Biochemist: A histidine on one strand of usherin's fibronectin type-III domain lies where the CDR loops of a designed nanobody converge. That domain is the target: GVQPPVVTVLEPDAVQVTWKPPLIQNGDILSYEIHMPDPHITLTNVTSAVLSQKVTHLIPFTNYSVTIVACSGGNGYLGGCTESLPTYVTTHPT

The nanobody starts as: QVQLQESGGGLVQPGGSLRLSCAASGFTFSDYAMSWVRQAPGEGREWVSDIRAGGGFAWYADSVKGRFTIARDNVKNTLYLLMDSLKSDDTAVYYCARFPRLTGDDYDYERHWGQGTQVTVSS

Here is the predicted structure of the unmutated complex.
């Protein structure tokens, strides 16, 4: 599966999310998605070469749950996507 | 420009079922993850469920997991919420929502939701 991302608070409204490719892959990874369910943000990159993303416009002093979803397109009778366990982070106060 | 219109709400008995629909227009629906959010009287908005842009993968709040199913039809530009085993605690206005996403170097920060559809679960 995909390991939980490393999340670093950069500013009260921004974090840096960094992840790794899945240890076991059933084909080429087509996309990674960052999922933060409240407030909801889903971010997609188009290549497996990008493993870090700044996420902005967050609410200060707020708890976020952050997961990575890796989706493949080439190989799968497995539904094509796998999700990491979450990393929890709290943004700074303003 | 962006339009989201919810429908399918109504009055049901506990244990009943409903199917909510959300018609989307004014944007490329298949590019966006979509959400259902609900608001009970006197409460803040509570996240219910998300579905990824391509479908096939979804997330649920613990309070609805196993009872609700989110689905989308990217040909008809429609989002669905199938609600089973409804409880009085599910009484709320349900909103269809489009949230921020990254597109290349751009980050679309606008949040949009519809007018909502009322679900009332009464004994």
């Amino acid at each position: 599966g995909v390991q939980p991302p490393v999340v670093t608070v950069l500013e009260p409204d921004a974090v840096q999310v960094t992840w790794k490719p899945p240890l076991i892959q059933n084909g080429d990874i087509l996309s990674y998605e960052i999922h933060m369910p409240d407030p909801h943000i889903t971010l997609t990159n188009v290549t497996s070469a990008v493993l870090s993303q700044k996420v902005t416009h967050l609410i200060p002093f707020t708890n976020y749950s952050v997961t990575i979803v890796a989706c493949s397109g080439g190989n799968g009778y497995l539904g094509g996507c796998t999700e990491s366990l979450p990393t929890y982070v709290t943004t700074h106060p303003t | 420009q962006v339009q989201l219109q919810e429908s399918g709400g109504g009055l049901v008995q506990p244990g009943g079922s409903l199917r909510l629909s959300c018609a989307a227009s004014g944007f490329t629906f298949s590019d966006y993850a979509m959400s259902w959010v609900r608001q009970a009287p006197g409460e803040g908005r509570e996240w219910v469920s998300d579905i990824r842009a391509g479908g096939g993968f979804a997330w649920y709040a613990d309070s609805v997991k196993g009872r609700f199913t989110i689905a989308r039809d990217n040909v008809k530009n429609t989002l669905y919420l199938l609600m089973d085993s409804l409880k009085s605690d599910d009484t709320a206005v349900y909103y269809c929502a489009r949230f921020p996403r990254l597109t290349g170097d751009d980050y679309d920060y606008e949040r949009h939701w519809g007018q909502g559809t009322q679900v009332t679960v009464s004994s």

Structural biologist: That residue is the target's His40, numbering sequentially along each chain rather than by an antibody scheme. The binder's Ser35, Asp50 and Phe99 meet it, while binder Arg52 forms a salt bridge with target Glu33. All structures and binding changes here are computed, not measured.

Biochemist: Take the starting nanobody as the reference. Is Trp59Phe/Leu102Arg a good idea or a bad idea for binding?

Structural biologist: A bad idea; predicted binding drops. In CDR2, Phe59 still rests against the target's His35, Val69 and Glu83, but it lacks tryptophan's ring NH and loses the hydrogen bonds to His35 and Glu83. In CDR3, Leu102 sits against target Leu43 and Gln53, whereas arginine only grazes Asn45 and Gln53. Either substitution could be responsible.

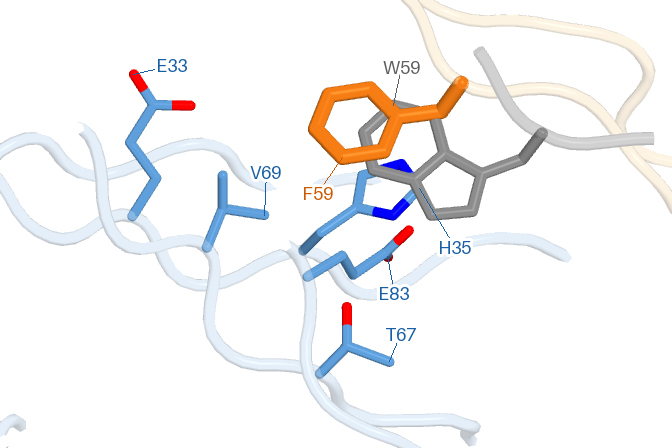
Trp59Phe near target His35, Val69 and Glu83, with the old side chain gray, the new one orange and target residues blue. Throughout, dashed lines are the polar contacts of just the one model drawn; a bond that most other predictions lack is treated as absent in the text.

Biochemist: Any binding penalty from Trp59Phe/Phe99Tyr?

Structural biologist: Yes, a large predicted penalty, and the mutant cannot be placed reliably. Besides removing Trp59's hydrogen-bond donor, it adds a hydroxyl to the CDR3 ring lying against target His40, where there may be little room.

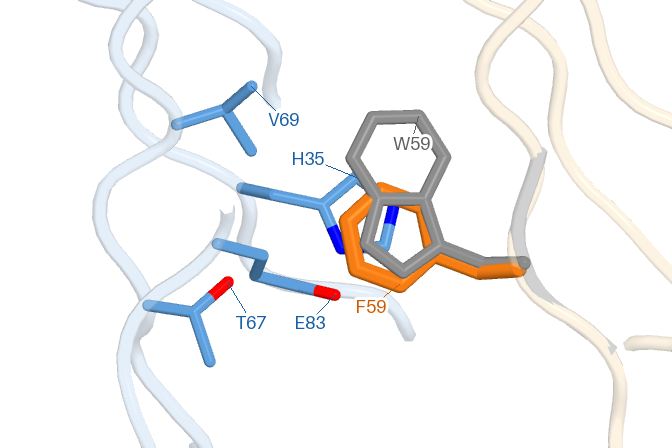
Trp59Phe near target His35, Val69 and Glu83, with the mutant overlaid on the reference pose.

Biochemist: Would Ser35Thr/Asp50Leu be preferred over the reference?

Structural biologist: No, the reference is expected to bind far better. Ser35 in CDR1 hydrogen-bonds to target His40, and Asp50 in CDR2 to target His35 and His40. Leucine's side chain cannot make such bonds, and threonine adds bulk. With no trustworthy structure for the mutant, that explanation remains an inference.

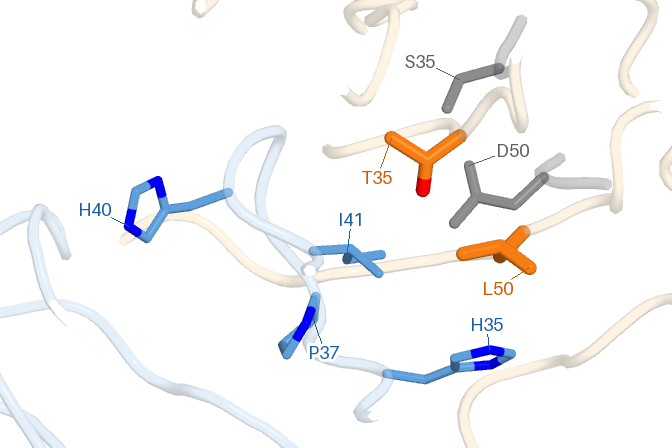
Ser35Thr/Asp50Leu beside target His35, Pro37, His40 and Ile41.

Biochemist: Does Asp50Gly/Phe99Leu make the binder stickier?

Structural biologist: No, less sticky in the model. Neither smaller residue keeps a steady hold on the target, so Asp50's hydrogen bonds to the histidines and Phe99's packing against target His40 disappear. The binder shifts, and its Ser35 lets go of His40 too.

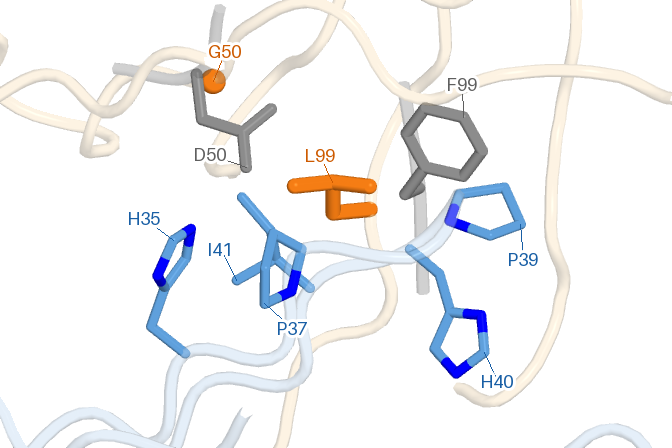
Asp50Gly/Phe99Leu beside target His35, Pro39 and His40.

Biochemist: How about Phe99Tyr/Arg111Tyr, good or bad for binding?

Structural biologist: Bad; computed affinity falls. In a shifted pose, Tyr99 lies against target Ile41 instead of His40. Also in CDR3, Arg111 only brushes target His57, while Tyr111 hydrogen-bonds to the Ile41 backbone. That gain apparently cannot compensate for the binder's Ser35 and Asp50 losing their bonds to His40.

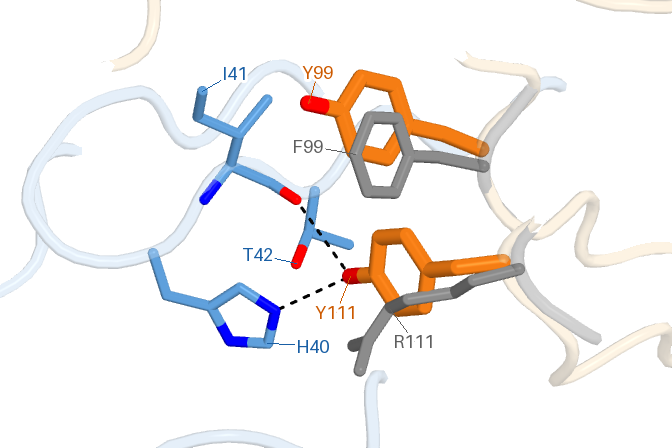
Phe99Tyr/Arg111Tyr near target His40, Ile41 and Thr42, with the old binder overlaid on the new pose.

Biochemist: Is there a penalty for Phe57Leu/Leu102Pro?

Structural biologist: Yes, a heavy one is predicted, with no dependable pose. Phe57 in CDR2 covers the target's Val69, Cys81 and Glu83, and leucine offers less surface. Proline replaces the side chain touching target Leu43 and Gln53, removes a backbone NH and may distort CDR3.

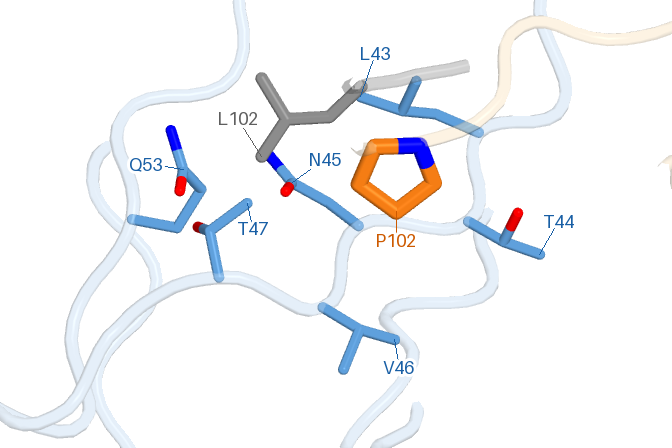
Leu102Pro near target Leu43, Thr44, Asn45 and Gln53.

Biochemist: Would Ser35Gly/Tyr109Glu be preferred for engaging the target?

Structural biologist: Yes, it is predicted to bind better, and it becomes the reference. Ser35's bond to target His40 goes, as do the bond from CDR3's Tyr109 to target Thr56 and its packing against target His57. Neither new residue makes a steady contact. Instead the binder resettles, bringing its Ala33 and Trp59 against His40 and its Pro100 against target Ile41, though Trp59 gives up its bond to target His35. The new fit may explain the gain, but neither substitution can be credited alone.

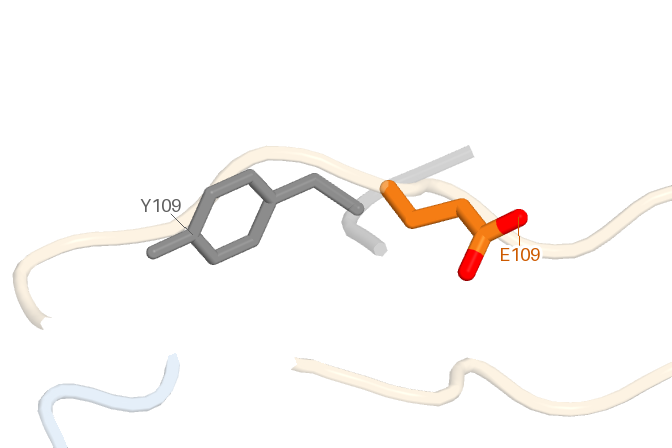
Tyr109Glu, with the old binder overlaid on the new pose and no target residue near enough to draw.

Biochemist: On that background, does Trp59Phe/Phe99Leu make it stickier?

Structural biologist: No, far less sticky by prediction. Phe59 loses contact with target His40 and the bond to Glu83, while Leu99 keeps His40 but misses target Pro39. The backbone hydrogen bond between binder Pro100 and target Thr42 also goes, suggesting that the disturbance spreads along CDR3.

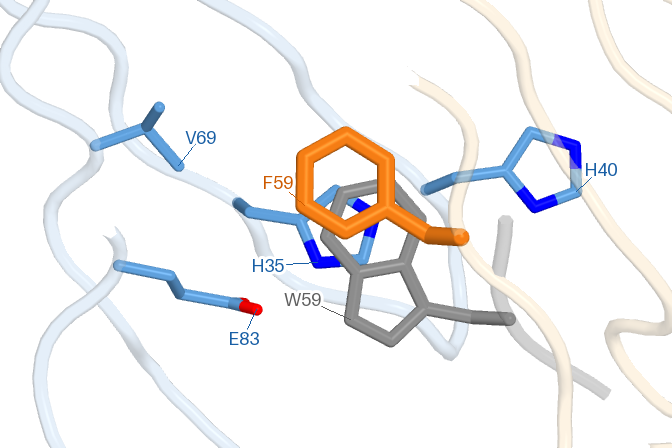
Trp59Phe among target His35, His40, Val69 and Glu83.

Biochemist: Phe57Met/Trp59Phe: good idea or bad?

Structural biologist: Bad; modelled binding weakens. Met57 touches target Cys81 just as phenylalanine does, but Phe59 again gives up target His40 and the Glu83 bond. The binder moves, and its Ala33 and Pro100 lose their recently gained packing.

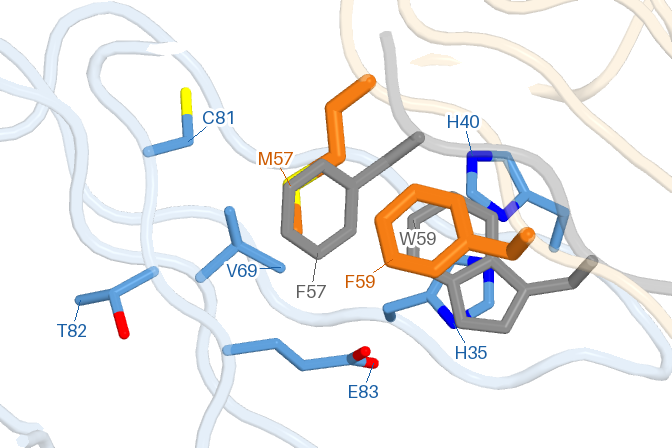
Phe57Met/Trp59Phe near target His35, His40, Cys81 and Glu83.

Biochemist: Any cost to binding from Trp59Phe/Asp106Ser?

Structural biologist: Yes, there is a predicted cost. CDR3 position 106 has no steady target contact with either side chain, and Phe59 shows the same losses as before. As the pose shifts, the binder's Ala33 and Asp50 stop packing against target His40, which new contacts with target Val69 and His57 seem unable to offset.

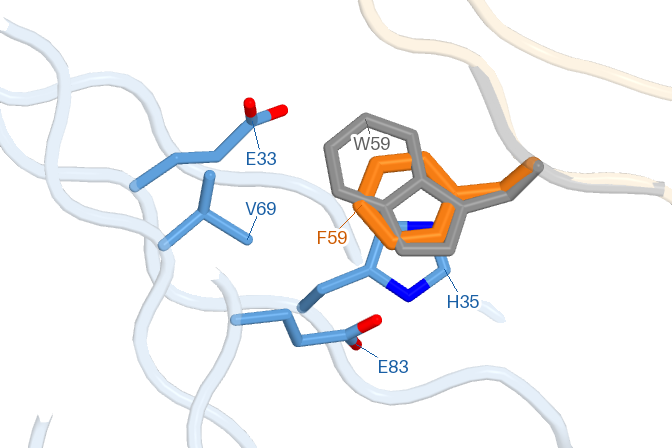
Trp59Phe near target His35, Val69 and Glu83, with the old binder overlaid on the new pose.

Biochemist: Would Phe57Arg/Gly104Ser be favored over the reference?

Structural biologist: Yes, its computed binding is better, so it is the new reference. Binder position 57 trades packing against target Cys81 for a salt bridge with Glu83, a plausible benefit of putting a positive charge beside a carboxylate. Ser104 in CDR3 just grazes target Asn45, where glycine has no steady contact, and binder Phe99 now also reaches target Asp38. The salt bridge is the likelier explanation, though the substitutions come together.

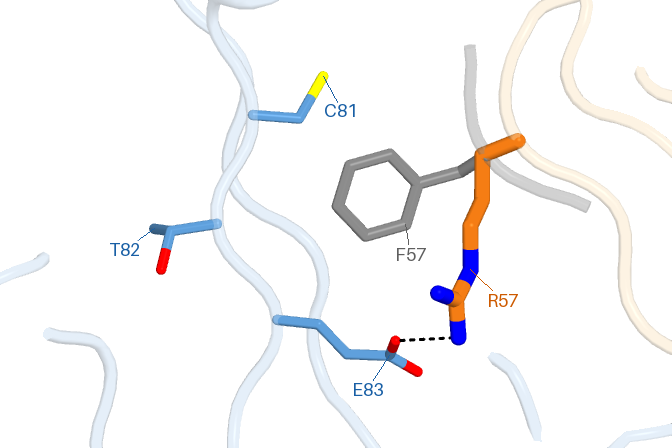
Phe57Arg beside target Cys81, Thr82 and Glu83.

Biochemist: Does adding Gly54Trp/Trp59Asn make it stickier?

Structural biologist: No, it is predicted to be much less sticky, and no convincing complex emerges. Asparagine is probably too small to span the target's His35, His40 and Glu83 as Trp59 does. Gly54 in CDR2 skims target Tyr77, so a tryptophan there might clash.

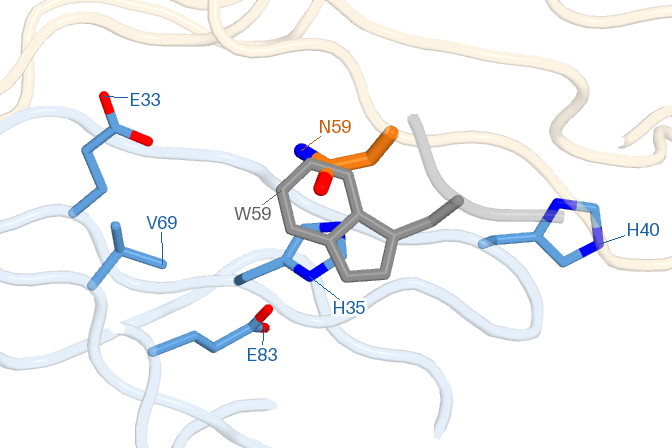
Trp59Asn near target His35, His40, Val69 and Glu83.

Biochemist: Is Trp59Leu/Phe99Gln a good or a bad move?

Structural biologist: Bad; expected binding drops sharply, and the pose is uncertain. The mutant removes the aromatic rings that meet target His40, including the Phe99 ring that also lies against target Asp38 and Pro39. Leucine and glutamine presumably cannot replace those broad, flat surfaces.

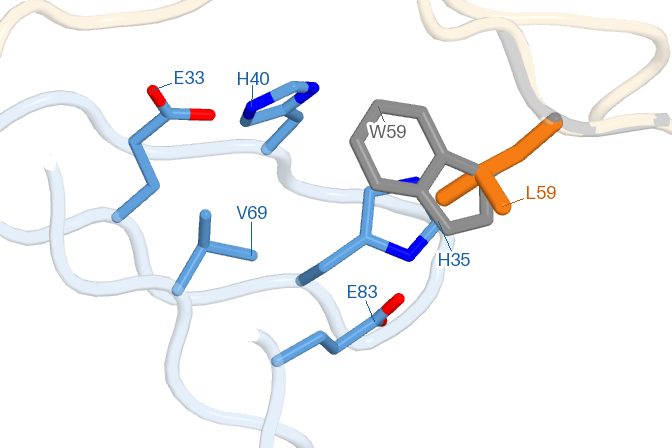
Trp59Leu near target His35, His40 and Glu83, with the mutant overlaid on the reference pose.

Biochemist: Any penalty from Trp59Arg/Ser104Gln?

Structural biologist: Yes, a large one in the model, which finds no reliable placement. Arginine could in principle pair with target Glu83, but it may fit against the histidines less well than an indole does. Binder Ser104 has only a glancing contact with target Asn45, so glutamine's part is unclear.

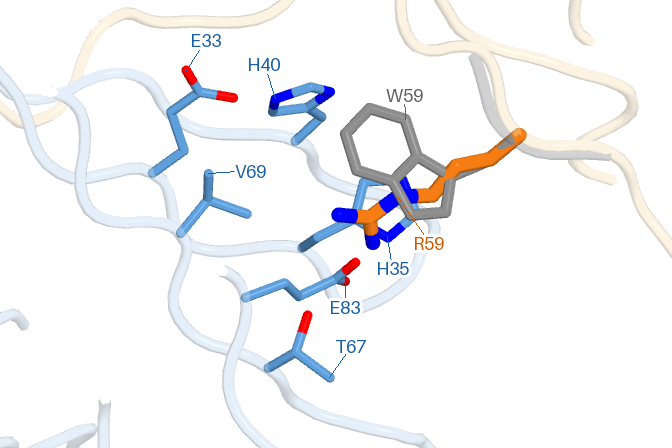
Trp59Arg near target Glu33, His35, His40 and Glu83, with the mutant overlaid on the reference pose.

Biochemist: Would Pro100Lys/Glu110Leu engage the target better than the reference?

Structural biologist: No, the reference has the better predicted binding. Lys100 preserves proline's packing against target Ile41 and its backbone bond with Thr42, but Leu110 loses glutamate's contact with target His57. Elsewhere in CDR3, Phe99 leaves target Asp38 and Pro39, and Leu102 leaves target Gln53. Proline's rigidity or Glu110's contact may help hold the loop in place.

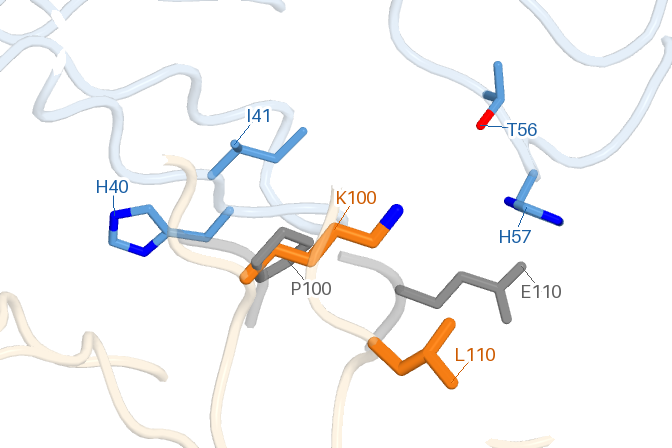
Pro100Lys/Glu110Leu near target His40, Ile41, Thr56 and His57.

Biochemist: Is the binder stickier with Trp59Phe/Arg111Ala?

Structural biologist: No, far less sticky as computed, with no credible pose. In the current reference, Arg111 lies against target Asp38 and Pro39 and forms a salt bridge with Asp38. Alanine has neither the reach nor the charge, which probably compounds the loss of Trp59's bond to target Glu83.

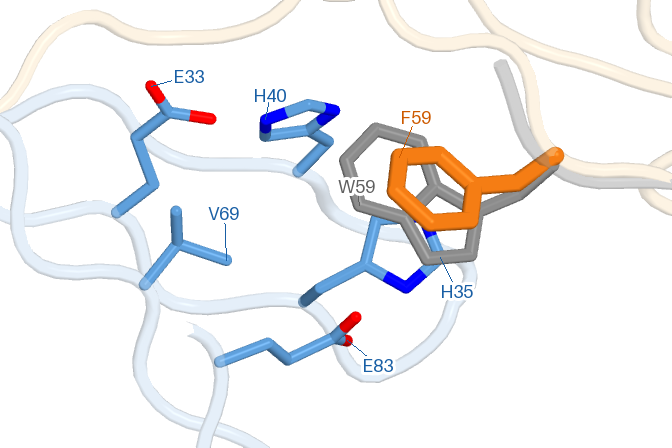
Trp59Phe near target His35, His40 and Glu83, with the mutant overlaid on the reference pose.

Biochemist: And Ala53Val/Trp59Phe, good idea or bad?

Structural biologist: Bad; predicted affinity falls steeply, and the binder's position is unresolved. Phe59 again cannot hydrogen-bond to target Glu83. Ala53 in CDR2 has no steady target contact, so the contacts do not explain why this drop is so large.

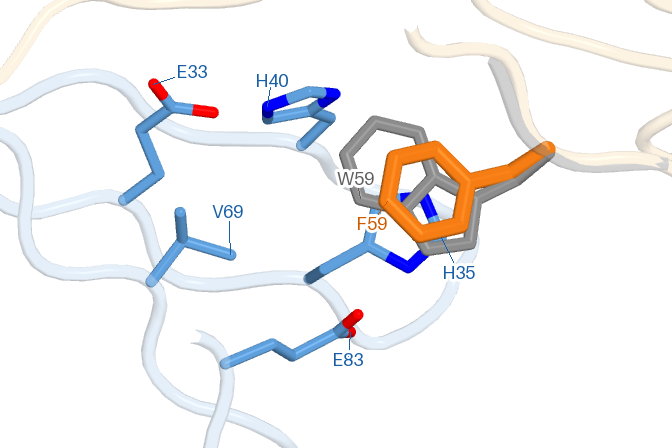
Trp59Phe beside target His35, His40, Val69 and Glu83, with the mutant overlaid on the reference pose.

Biochemist: Which design comes out best overall?

Structural biologist: The one carrying Ser35Gly/Phe57Arg/Gly104Ser/Tyr109Glu. It is predicted to bind far better than the starting nanobody, with moderate confidence in its interface. Its sequence is: QVQLQESGGGLVQPGGSLRLSCAASGFTFSDYAMGWVRQAPGEGREWVSDIRAGGGRAWYADSVKGRFTIARDNVKNTLYLLMDSLKSDDTAVYYCARFPRLTSDDYDEERHWGQGTQVTVSS

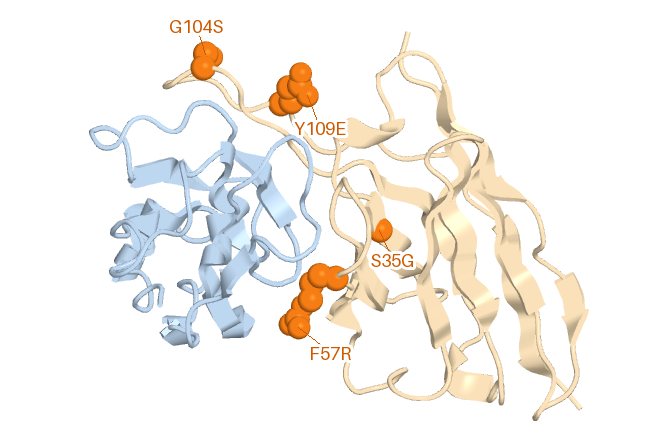
The whole final complex, with the target pale blue, the binder pale orange and side chains that differ from the start as orange spheres.

Biochemist: So what does this target want from a binder?

Structural biologist: The predictions favor enclosing target His40 with the binder's small Ala33, hydrogen-bonding Asp50, and aromatic Trp59 and Phe99. Around that core they favor positive charges facing the target's acids: Arg52 with Glu33, Arg57 with Glu83, and Arg111 with Asp38. In CDR3, Pro100 and Leu102 provide nonpolar packing around target Ile41 and Leu43, plus backbone hydrogen bonds with Thr42 and Thr44. The binder's original Ser35 and Tyr109 bonds appear dispensable, at least when exchanged together.

They disfavor replacing Trp59, even with phenylalanine, changing Phe99, or removing Asp50's carboxylate. Mutants that alter Pro100, Leu102, Glu110 or Arg111 also fare worse. Every substitution comes with a partner, so each preference is an inference, best supported for Trp59, where the predicted loss recurs with many different partners.